# Mutating a minibinder against eukaryotic translation initiation factor 5A

The target is eukaryotic translation initiation factor 5A from Lecanoromycetidae.

Target sequence: MDPVTPQDFSAASFTTSTNASLSTPTQASTLRKGGYILIKTHPCKISSLSTSKPGKHGHAKLSLEAYDIFTHKKYEELSPAHANVEVPVVTKREFLVLLVEREGGWLSLWDREKGETKDDLKVPEGEVGERIERLWRGEEGEVFVTVLGAMGREMVVDCSVVERD

Starting binder sequence: SRRFRRRFTAREIAKMFESLERSMVRVRDRMLRRARARGASRRRLRRALRRARADAEIMLRRLGRYRRRAHRQNQ

Computed backbone of the complex, before any changes:
């Protein structure tokens, strides 16, 4: 099993699973603001990052702040710049909304890749969820949702409508 | 406007119709389980089922429109 992308090949990103790797070992020095990092199993997006080298002979240190992409909880990390960290594979996929269940908020989404419905997600709480309900029930067009995925978790994070002709 | 969302084929739309039937069964089953757990009145259960059916009918109308659009674009 070889889940390696070309740019990550030298980072020893390996799994023994028959599925694609959920994260990739990557040297900390290559991280950039806006990139992703796994902190204590939490997939996070880096919001700030700085590198320092204490003294002439000290090893460079990476200091970063990142937020969990699902919960938005803040994490801070200090790592040697040459050390490996895990970078999660983060996906955003769009799905046509076929049905929005009034009670419970369950969605039926069309998964084009599998040719079947995806039924394991709910309308999210808050503004995005309210917008999905409004757009779908208002019949303004085809409603699509954006699903953020990482580390075996998924969440609906946005929606849009394509107007009917 | 978006290559990933390019128009649905008639075959794909037919699969959507079939898959929607399964989704509606799951919706009904969830509603029955929830009602049993809460001891909901028959009237409240009937009202909830009517609303779920109405929502499913909206989606069925939308799928019909998608099918007609796909037919026009293939002509």
């Amino acid at each position: 099993m070889d889940p390696v992308t070309p740019q990550d090949f030298s980072a020893a990103s390996f799994t023994t699973s028959t599925n694609a790797s959920l994260s990739t070992p990557t040297q900390a020095s290559t991280l950039r603001k806006g990139g992703y990092i796994l902190i204590k199993t939490h997939p996070c997006k880096i919001s700030s990052l700085s590198t320092s080298k204490p003294g002439k002979h000290g090893h460079a240190k990476l200091s970063l702040e990142a937020y969990d992409i699902f919960t938005h909880k803040k994490y801070e990390e200090l790592s040697p710049a040459h050390a490996n960290v895990e970078v999660p594979v983060v996906t955003k996929r769009e799905f046509l909304v076929l049905l929005v269940e009034r009670e419970g908020g369950w969605l039926s989404l069309w998964d084009r890749e599998k040719g079947e419905t995806k039924d394991d997600l709910k309308v999210p709480e808050g503004e995005v969820g309210e917008r999905i309900e409004r757009l779908w029930r208002g019949e303004e067009g085809e409603v699509f949702v954006t699903v953020l995925g990482a580390m075996g978790r998924e969440m609906v994070v946005d929606c849009s409508v394509v107007e009917r002709d | 406007s978006r290559r990933f969302r390019r128009r649905f084929t008639a075959r794909e739309i037919a699969k959507m119709f079939e898959s929607l039937e399964r989704s509606m069964v799951r919706v009904r089953d969830r509603m029955l389980r929830r009602a049993r757990a809460r001891g909901a009145s028959r009237r409240r259960l009937r009202r909830a089922l009517r609303r779920a059916r109405a929502d499913a009918e909206i989606m069925l109308r939308r799928l019909g429109r998608y099918r007609r659009r796909a037919h026009r674009q293939n002509q």

All structures here are computed, so every effect on binding is a prediction and not a measurement.

## 1. Positions 12 and 19

What happens with tyrosine in place of the binder's Glu12 and threonine in place of Ser19, both in helix 1?

The variant is a far poorer predicted binder than the starting design, which remains the baseline. Glu12 normally packs against and hydrogen-bonds to target Trp110 and forms a salt bridge with Arg112, while Ser19 touches target Thr117. The variant cannot be placed reliably on the target. Losing the acid may be responsible, but neither mutation is tested alone.

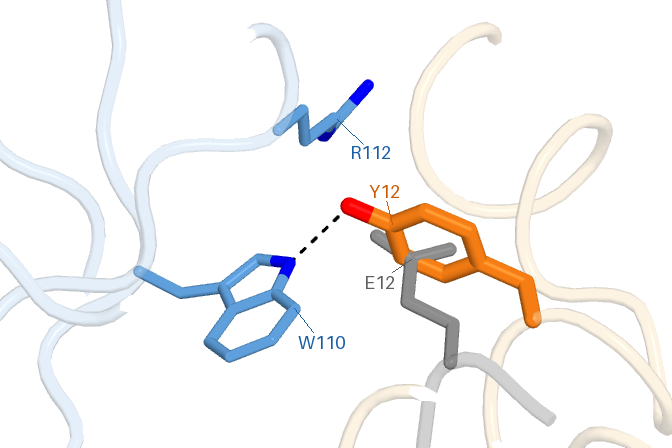
Tyrosine in place of Glu12 near Trp110 and Arg112, with the old side chain gray, the new one orange and target residues blue. Here and below, any dashes link polar atoms that lie close in one sampled model; the text counts only contacts that most of the models share.

## 2. Position 30

How does the binder fare with alanine in place of Arg30, in helix 1?

It is expected to be a much weaker binder, and the baseline stands. Arginine pairs with target Glu101 and lies against Trp106, whereas alanine makes no lasting contact. A methyl group probably cannot replace that reach and charge.

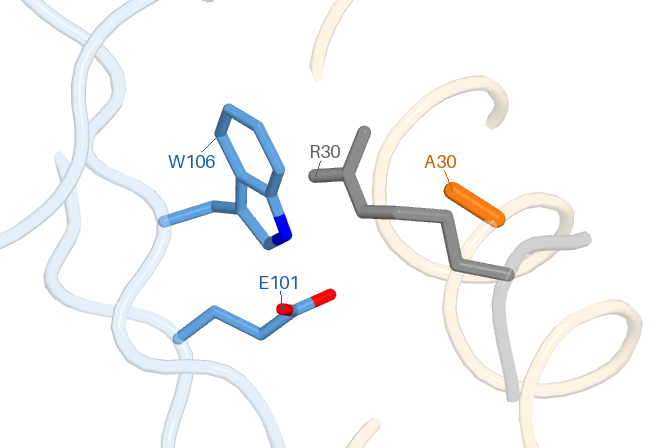
Alanine in place of Arg30, with target Glu101 and Trp106.

## 3. Position 5

What does lysine in place of Arg5 do in the binder's N-terminal loop?

Predicted binding is about the same, so Arg5 stays. Arginine forms a salt bridge with target Glu94, hydrogen-bonds to Ser160 and touches Phe144 and Val162. Lysine holds none of these contacts, suggesting that they contribute little.

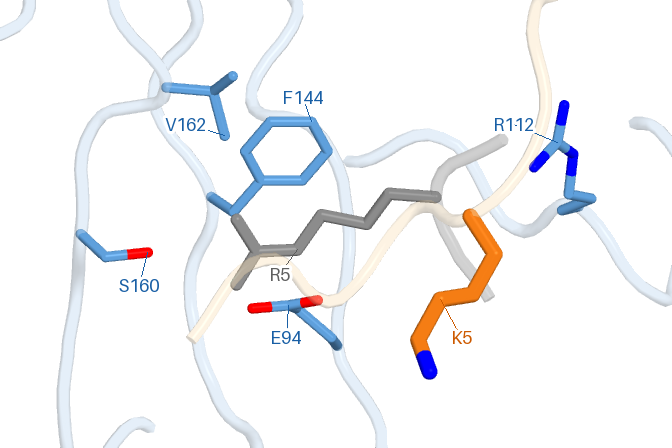
Lysine in place of Arg5, with target Glu94, Arg112, Phe144, Ser160 and Val162.

## 4. Position 61

Does lysine in place of Arg61, in the binder's second helix, make a difference?

The variant is a comparable predicted binder and is set aside. Lysine keeps the positive charge but not the salt bridge to target Glu139, so that pairing appears dispensable.

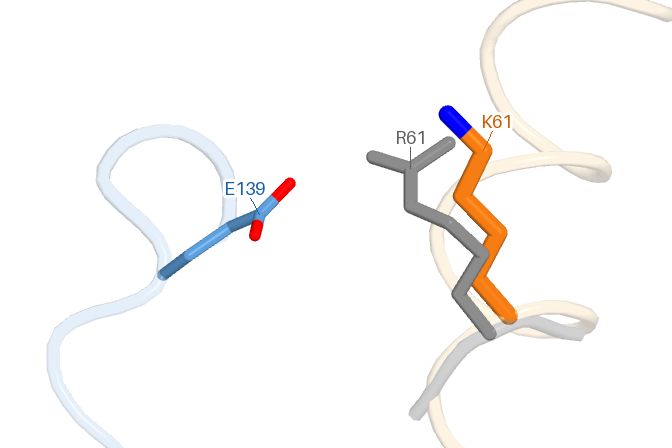
Lysine in place of Arg61, with target Glu139.

## 5. Positions 12 and 22

What follows from tryptophan in place of Glu12 and tyrosine in place of Arg22, in the binder's first helix?

A much weaker binder is expected, and neither mutation is kept. No dependable binding arrangement emerges. Arg22 has no regular target contact in the baseline, so suspicion falls on replacing the acid beside target Trp110 and Arg112 with a bulky ring, although the effects cannot be separated.

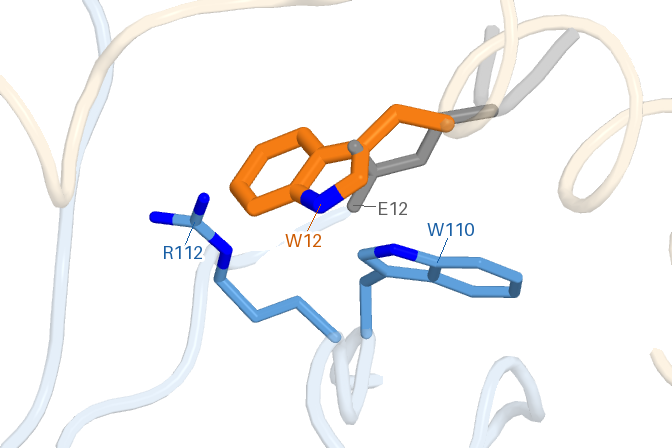
Tryptophan in place of Glu12, with target Trp110 and Arg112.

## 6. Positions 2 and 27

How does the binder respond to aspartate in place of Arg2 and isoleucine in place of Val27?

It is an equivalent predicted binder, leaving the baseline unchanged. Neither residue at loop position 2 engages the target. In helix 1, valine touches target Glu101, while isoleucine meets Leu99. That hydrophobic pairing seems sensible, yet the variant gains nothing overall.

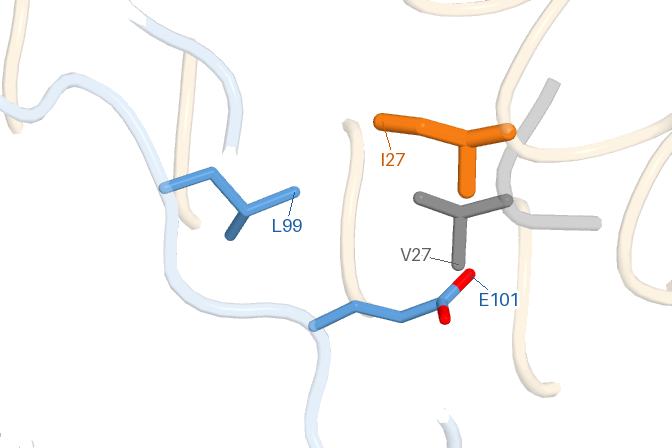
Isoleucine in place of Val27, with target Leu99 and Glu101.

## 7. Position 62

What is the effect of histidine in place of the binder's Arg62, in helix 2?

This variant is a better predicted binder and becomes the baseline. Like arginine, histidine hydrogen-bonds to the backbone of target Trp136 and rests against Trp136 and Glu139. Elsewhere, binder Arg51 gains a salt bridge to target Glu103 as Arg38 loses one. A compact, mostly neutral ring may fit better near target Arg137, but the local contacts do not explain the gain.

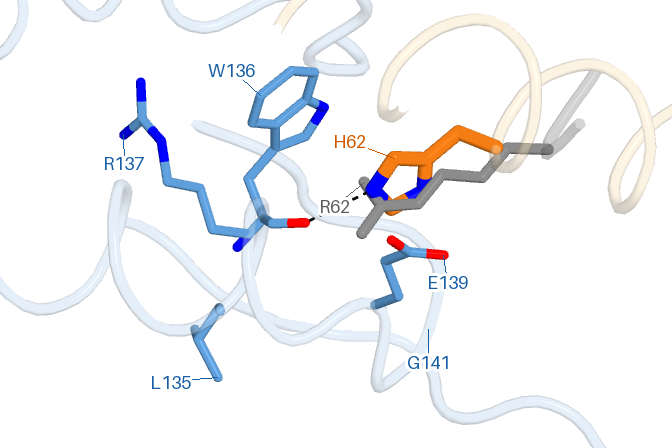
Histidine in place of Arg62, with target Leu135, Trp136, Arg137, Glu139 and Gly141.

## 8. Position 2

What about aspartate in place of the binder's Arg2, on its own?

The variant is expected to bind about as strongly as the baseline and is not adopted. Neither side chain settles against the target, which probably explains why reversing the charge matters so little.

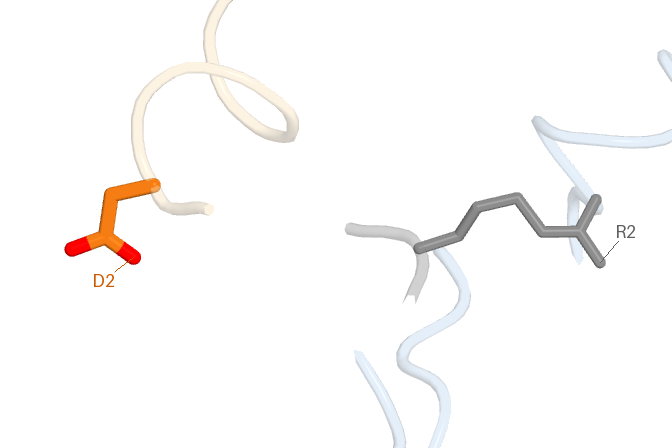
Aspartate in place of Arg2, with the old binder overlaid on the new pose and no target residue close enough to draw.

## 9. Positions 48 and 60

What comes of isoleucine in place of Ala48 and asparagine in place of Leu60, in the binder's second helix?

A stronger binder is expected, and both mutations enter the baseline. Isoleucine reaches target Glu103, which alanine does not, while position 60 stays out of contact. The added packing may help, though neither mutation is isolated. Binder Arg30 loses its salt bridge to target Glu101, so that particular pairing seems unnecessary.

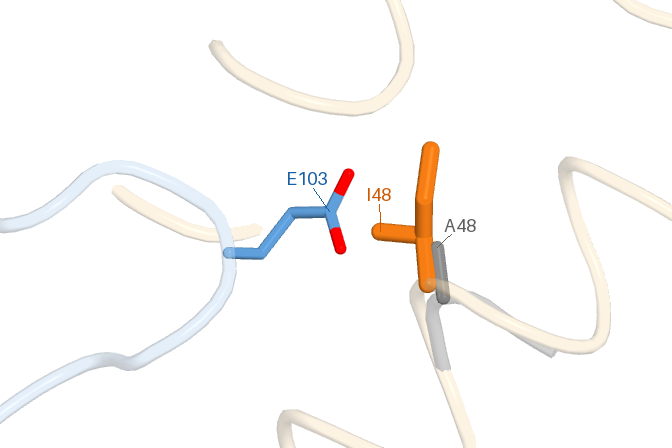
Isoleucine in place of Ala48, with target Glu103.

## 10. Position 55

How does leucine in place of Asp55, in the binder's second helix, turn out?

The result is a far poorer predicted binder, so Asp55 is retained. Aspartate forms a salt bridge with target Arg137 and hydrogen-bonds to the backbone of Arg102. Leucine can do neither and touches target Leu98 instead. The binder shifts, and its Val27 and Met31 lose contacts, suggesting that the acid helps position both helices.

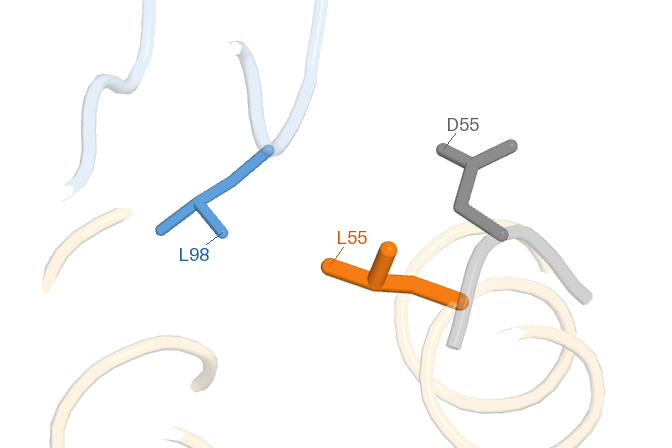
Leucine in place of Asp55 near target Leu98, with the old binder overlaid on the new pose.

## 11. Position 48

Does leucine in place of the binder's Ile48 change anything?

The two are similar predicted binders, and isoleucine stays. Both side chains lie against target Glu103, so the exact branching appears unimportant.

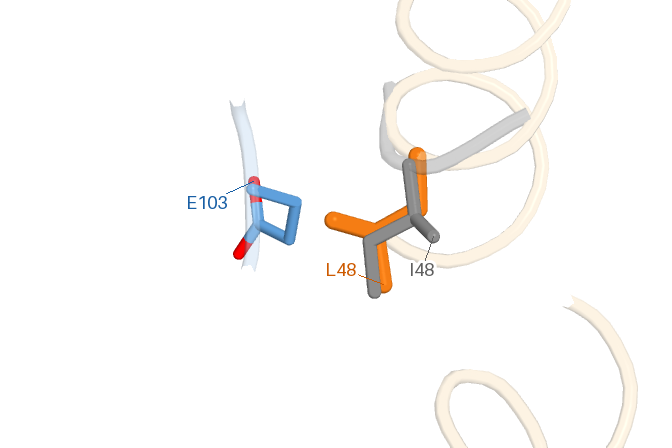
Leucine in place of Ile48, with target Glu103.

## 12. Position 56

What happens with valine in place of Ala56, in the binder's second helix?

Expected binding strength is essentially unchanged, as is the baseline. Both residues only graze target Leu99. Binder Met59 gains contact with that leucine, without evident benefit.

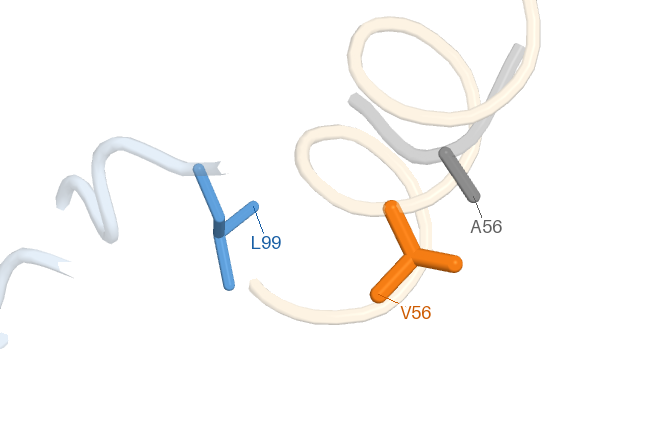
Valine in place of Ala56, with target Leu99.

## 13. Position 66

How does the binder do with phenylalanine in place of Tyr66, in helix 2?

It is neither a better nor a poorer predicted binder, and Tyr66 remains. Either ring packs against target Leu96 and Glu142, which suggests that the hydroxyl adds little.

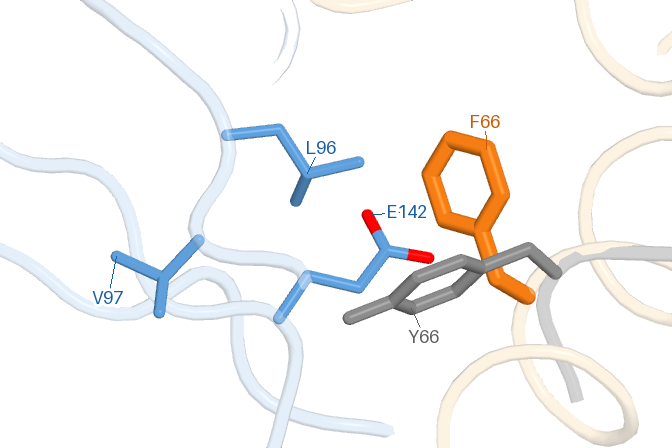
Phenylalanine in place of Tyr66, with target Leu96, Val97 and Glu142.

## 14. Position 20

What does alanine in place of the binder's Leu20 do in helix 1?

It gives a better predicted binder, which becomes the baseline. Leucine presses against target Leu98 and Thr117, whereas alanine only brushes them. In the binder's loop, Phe4 gains contact with target Glu94 and Arg5 with Val162. Less bulk may let the helix settle more comfortably against the target's strands.

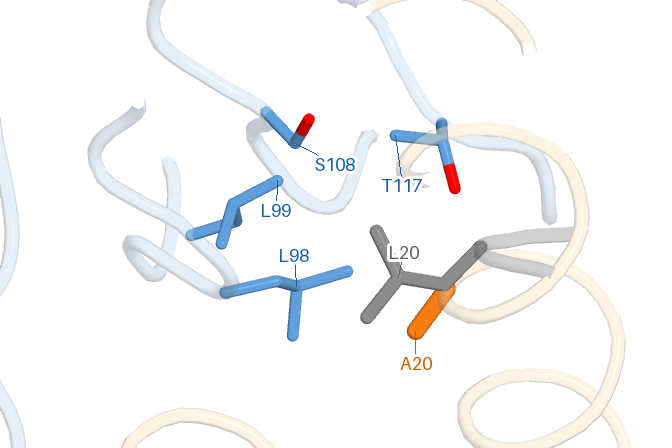
Alanine in place of Leu20, with target Leu98, Leu99, Ser108 and Thr117.

## 15. Position 12

What is the result of aspartate in place of the binder's Glu12?

Predicted binding holds roughly level, and Glu12 is kept. The shorter acid gives up the hydrogen bond and packing with target Trp110 but preserves the salt bridge to Arg112. Together with the two aromatic variants, this points to negative charge as the important feature.

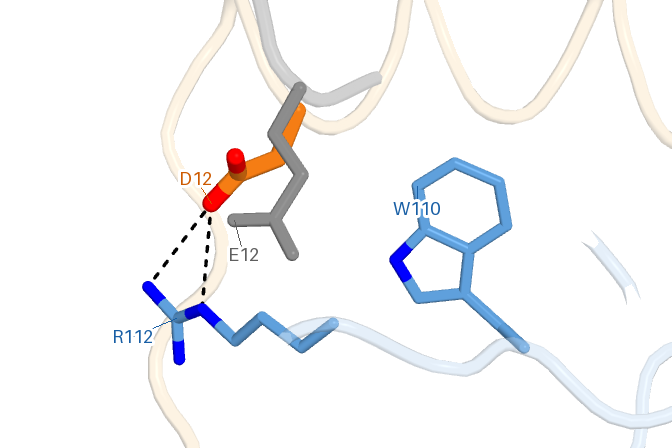
Aspartate in place of Glu12, with target Trp110 and Arg112.

## 16. Positions 4 and 59

How does the binder fare with proline in place of Phe4 and serine in place of Met59?

It is expected to be a weaker binder, and both mutations are dropped. In the loop, proline loses phenylalanine's contacts with target Glu94 and Phe144. In helix 2, serine still touches target Leu99, as methionine does, and adds contact with Trp136 and a hydrogen bond to the Leu98 backbone. Reduced hydrophobic bulk at either position could account for the decline.

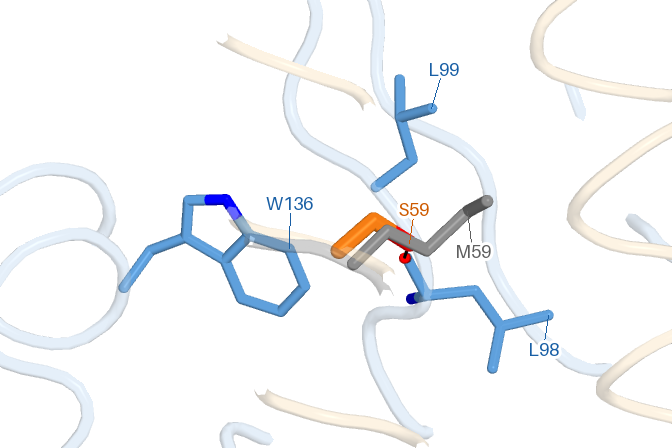
Serine in place of Met59, with target Leu98, Leu99 and Trp136.

## 17. Positions 2 and 3

What follows from isoleucine in place of Arg2 and aspartate in place of Arg3, in the binder's loop?

The variant is an equally good predicted binder, near enough, and the baseline stands. Neither position holds a target contact before or after, so these positive charges seem expendable.

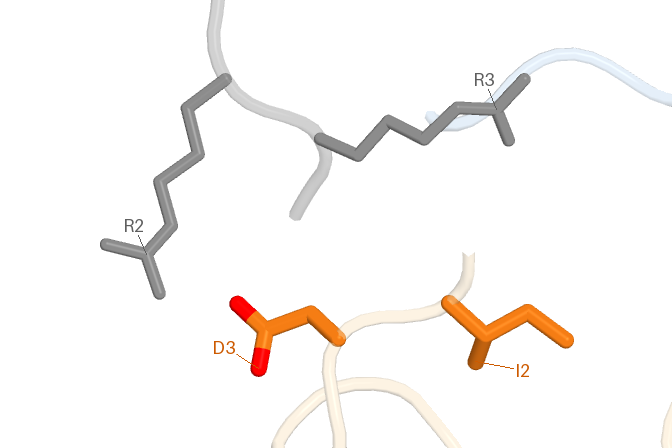
Isoleucine in place of Arg2 and aspartate in place of Arg3, with the old binder overlaid on the new pose and no target residue close enough to draw.

## 18. Position 15

What does isoleucine in place of the binder's Lys15 bring to helix 1?

It yields a comparable predicted binder and is not carried forward. Both residues rest on target Trp110, suggesting that lysine contributes through its hydrocarbon stem more than its charge.

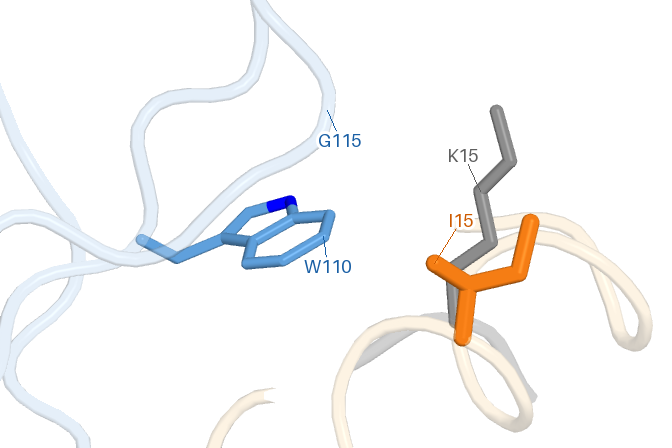
Isoleucine in place of Lys15, with target Trp110 and Gly115.

## The final design and what the target wants

The best design is variant 14, a far better predicted binder than the start. It carries alanine in place of Leu20, isoleucine in place of Ala48, asparagine in place of Leu60 and histidine in place of Arg62.

Final binder sequence: SRRFRRRFTAREIAKMFESAERSMVRVRDRMLRRARARGASRRRLRRILRRARADAEIMNRHLGRYRRRAHRQNQ

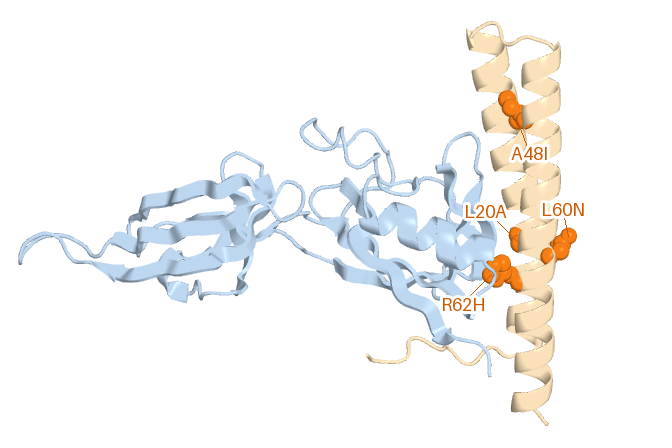
The final complex, with the target pale blue, the binder pale orange and side chains that differ from the start as orange spheres.

The predictions favor acids at binder position 12, facing target Arg112, and position 55, between target Arg102 and Arg137. They also favor keeping Arg30, which in the final model lies against target Trp106 and pairs with Asp119.

For shape, they prefer a small residue at binder position 20 and histidine at 62, beside target Trp136. Isoleucine and leucine serve equally at 48, against target Glu103, though their advantage over alanine is seen only with Asn60. Either tested ring suits position 66, and positions 2 and 3 appear tolerant.

The changes to avoid, according to the predictions, are leucine at 55, alanine at 30, the combination of Pro4 and Ser59, and probably aromatic residues at 12.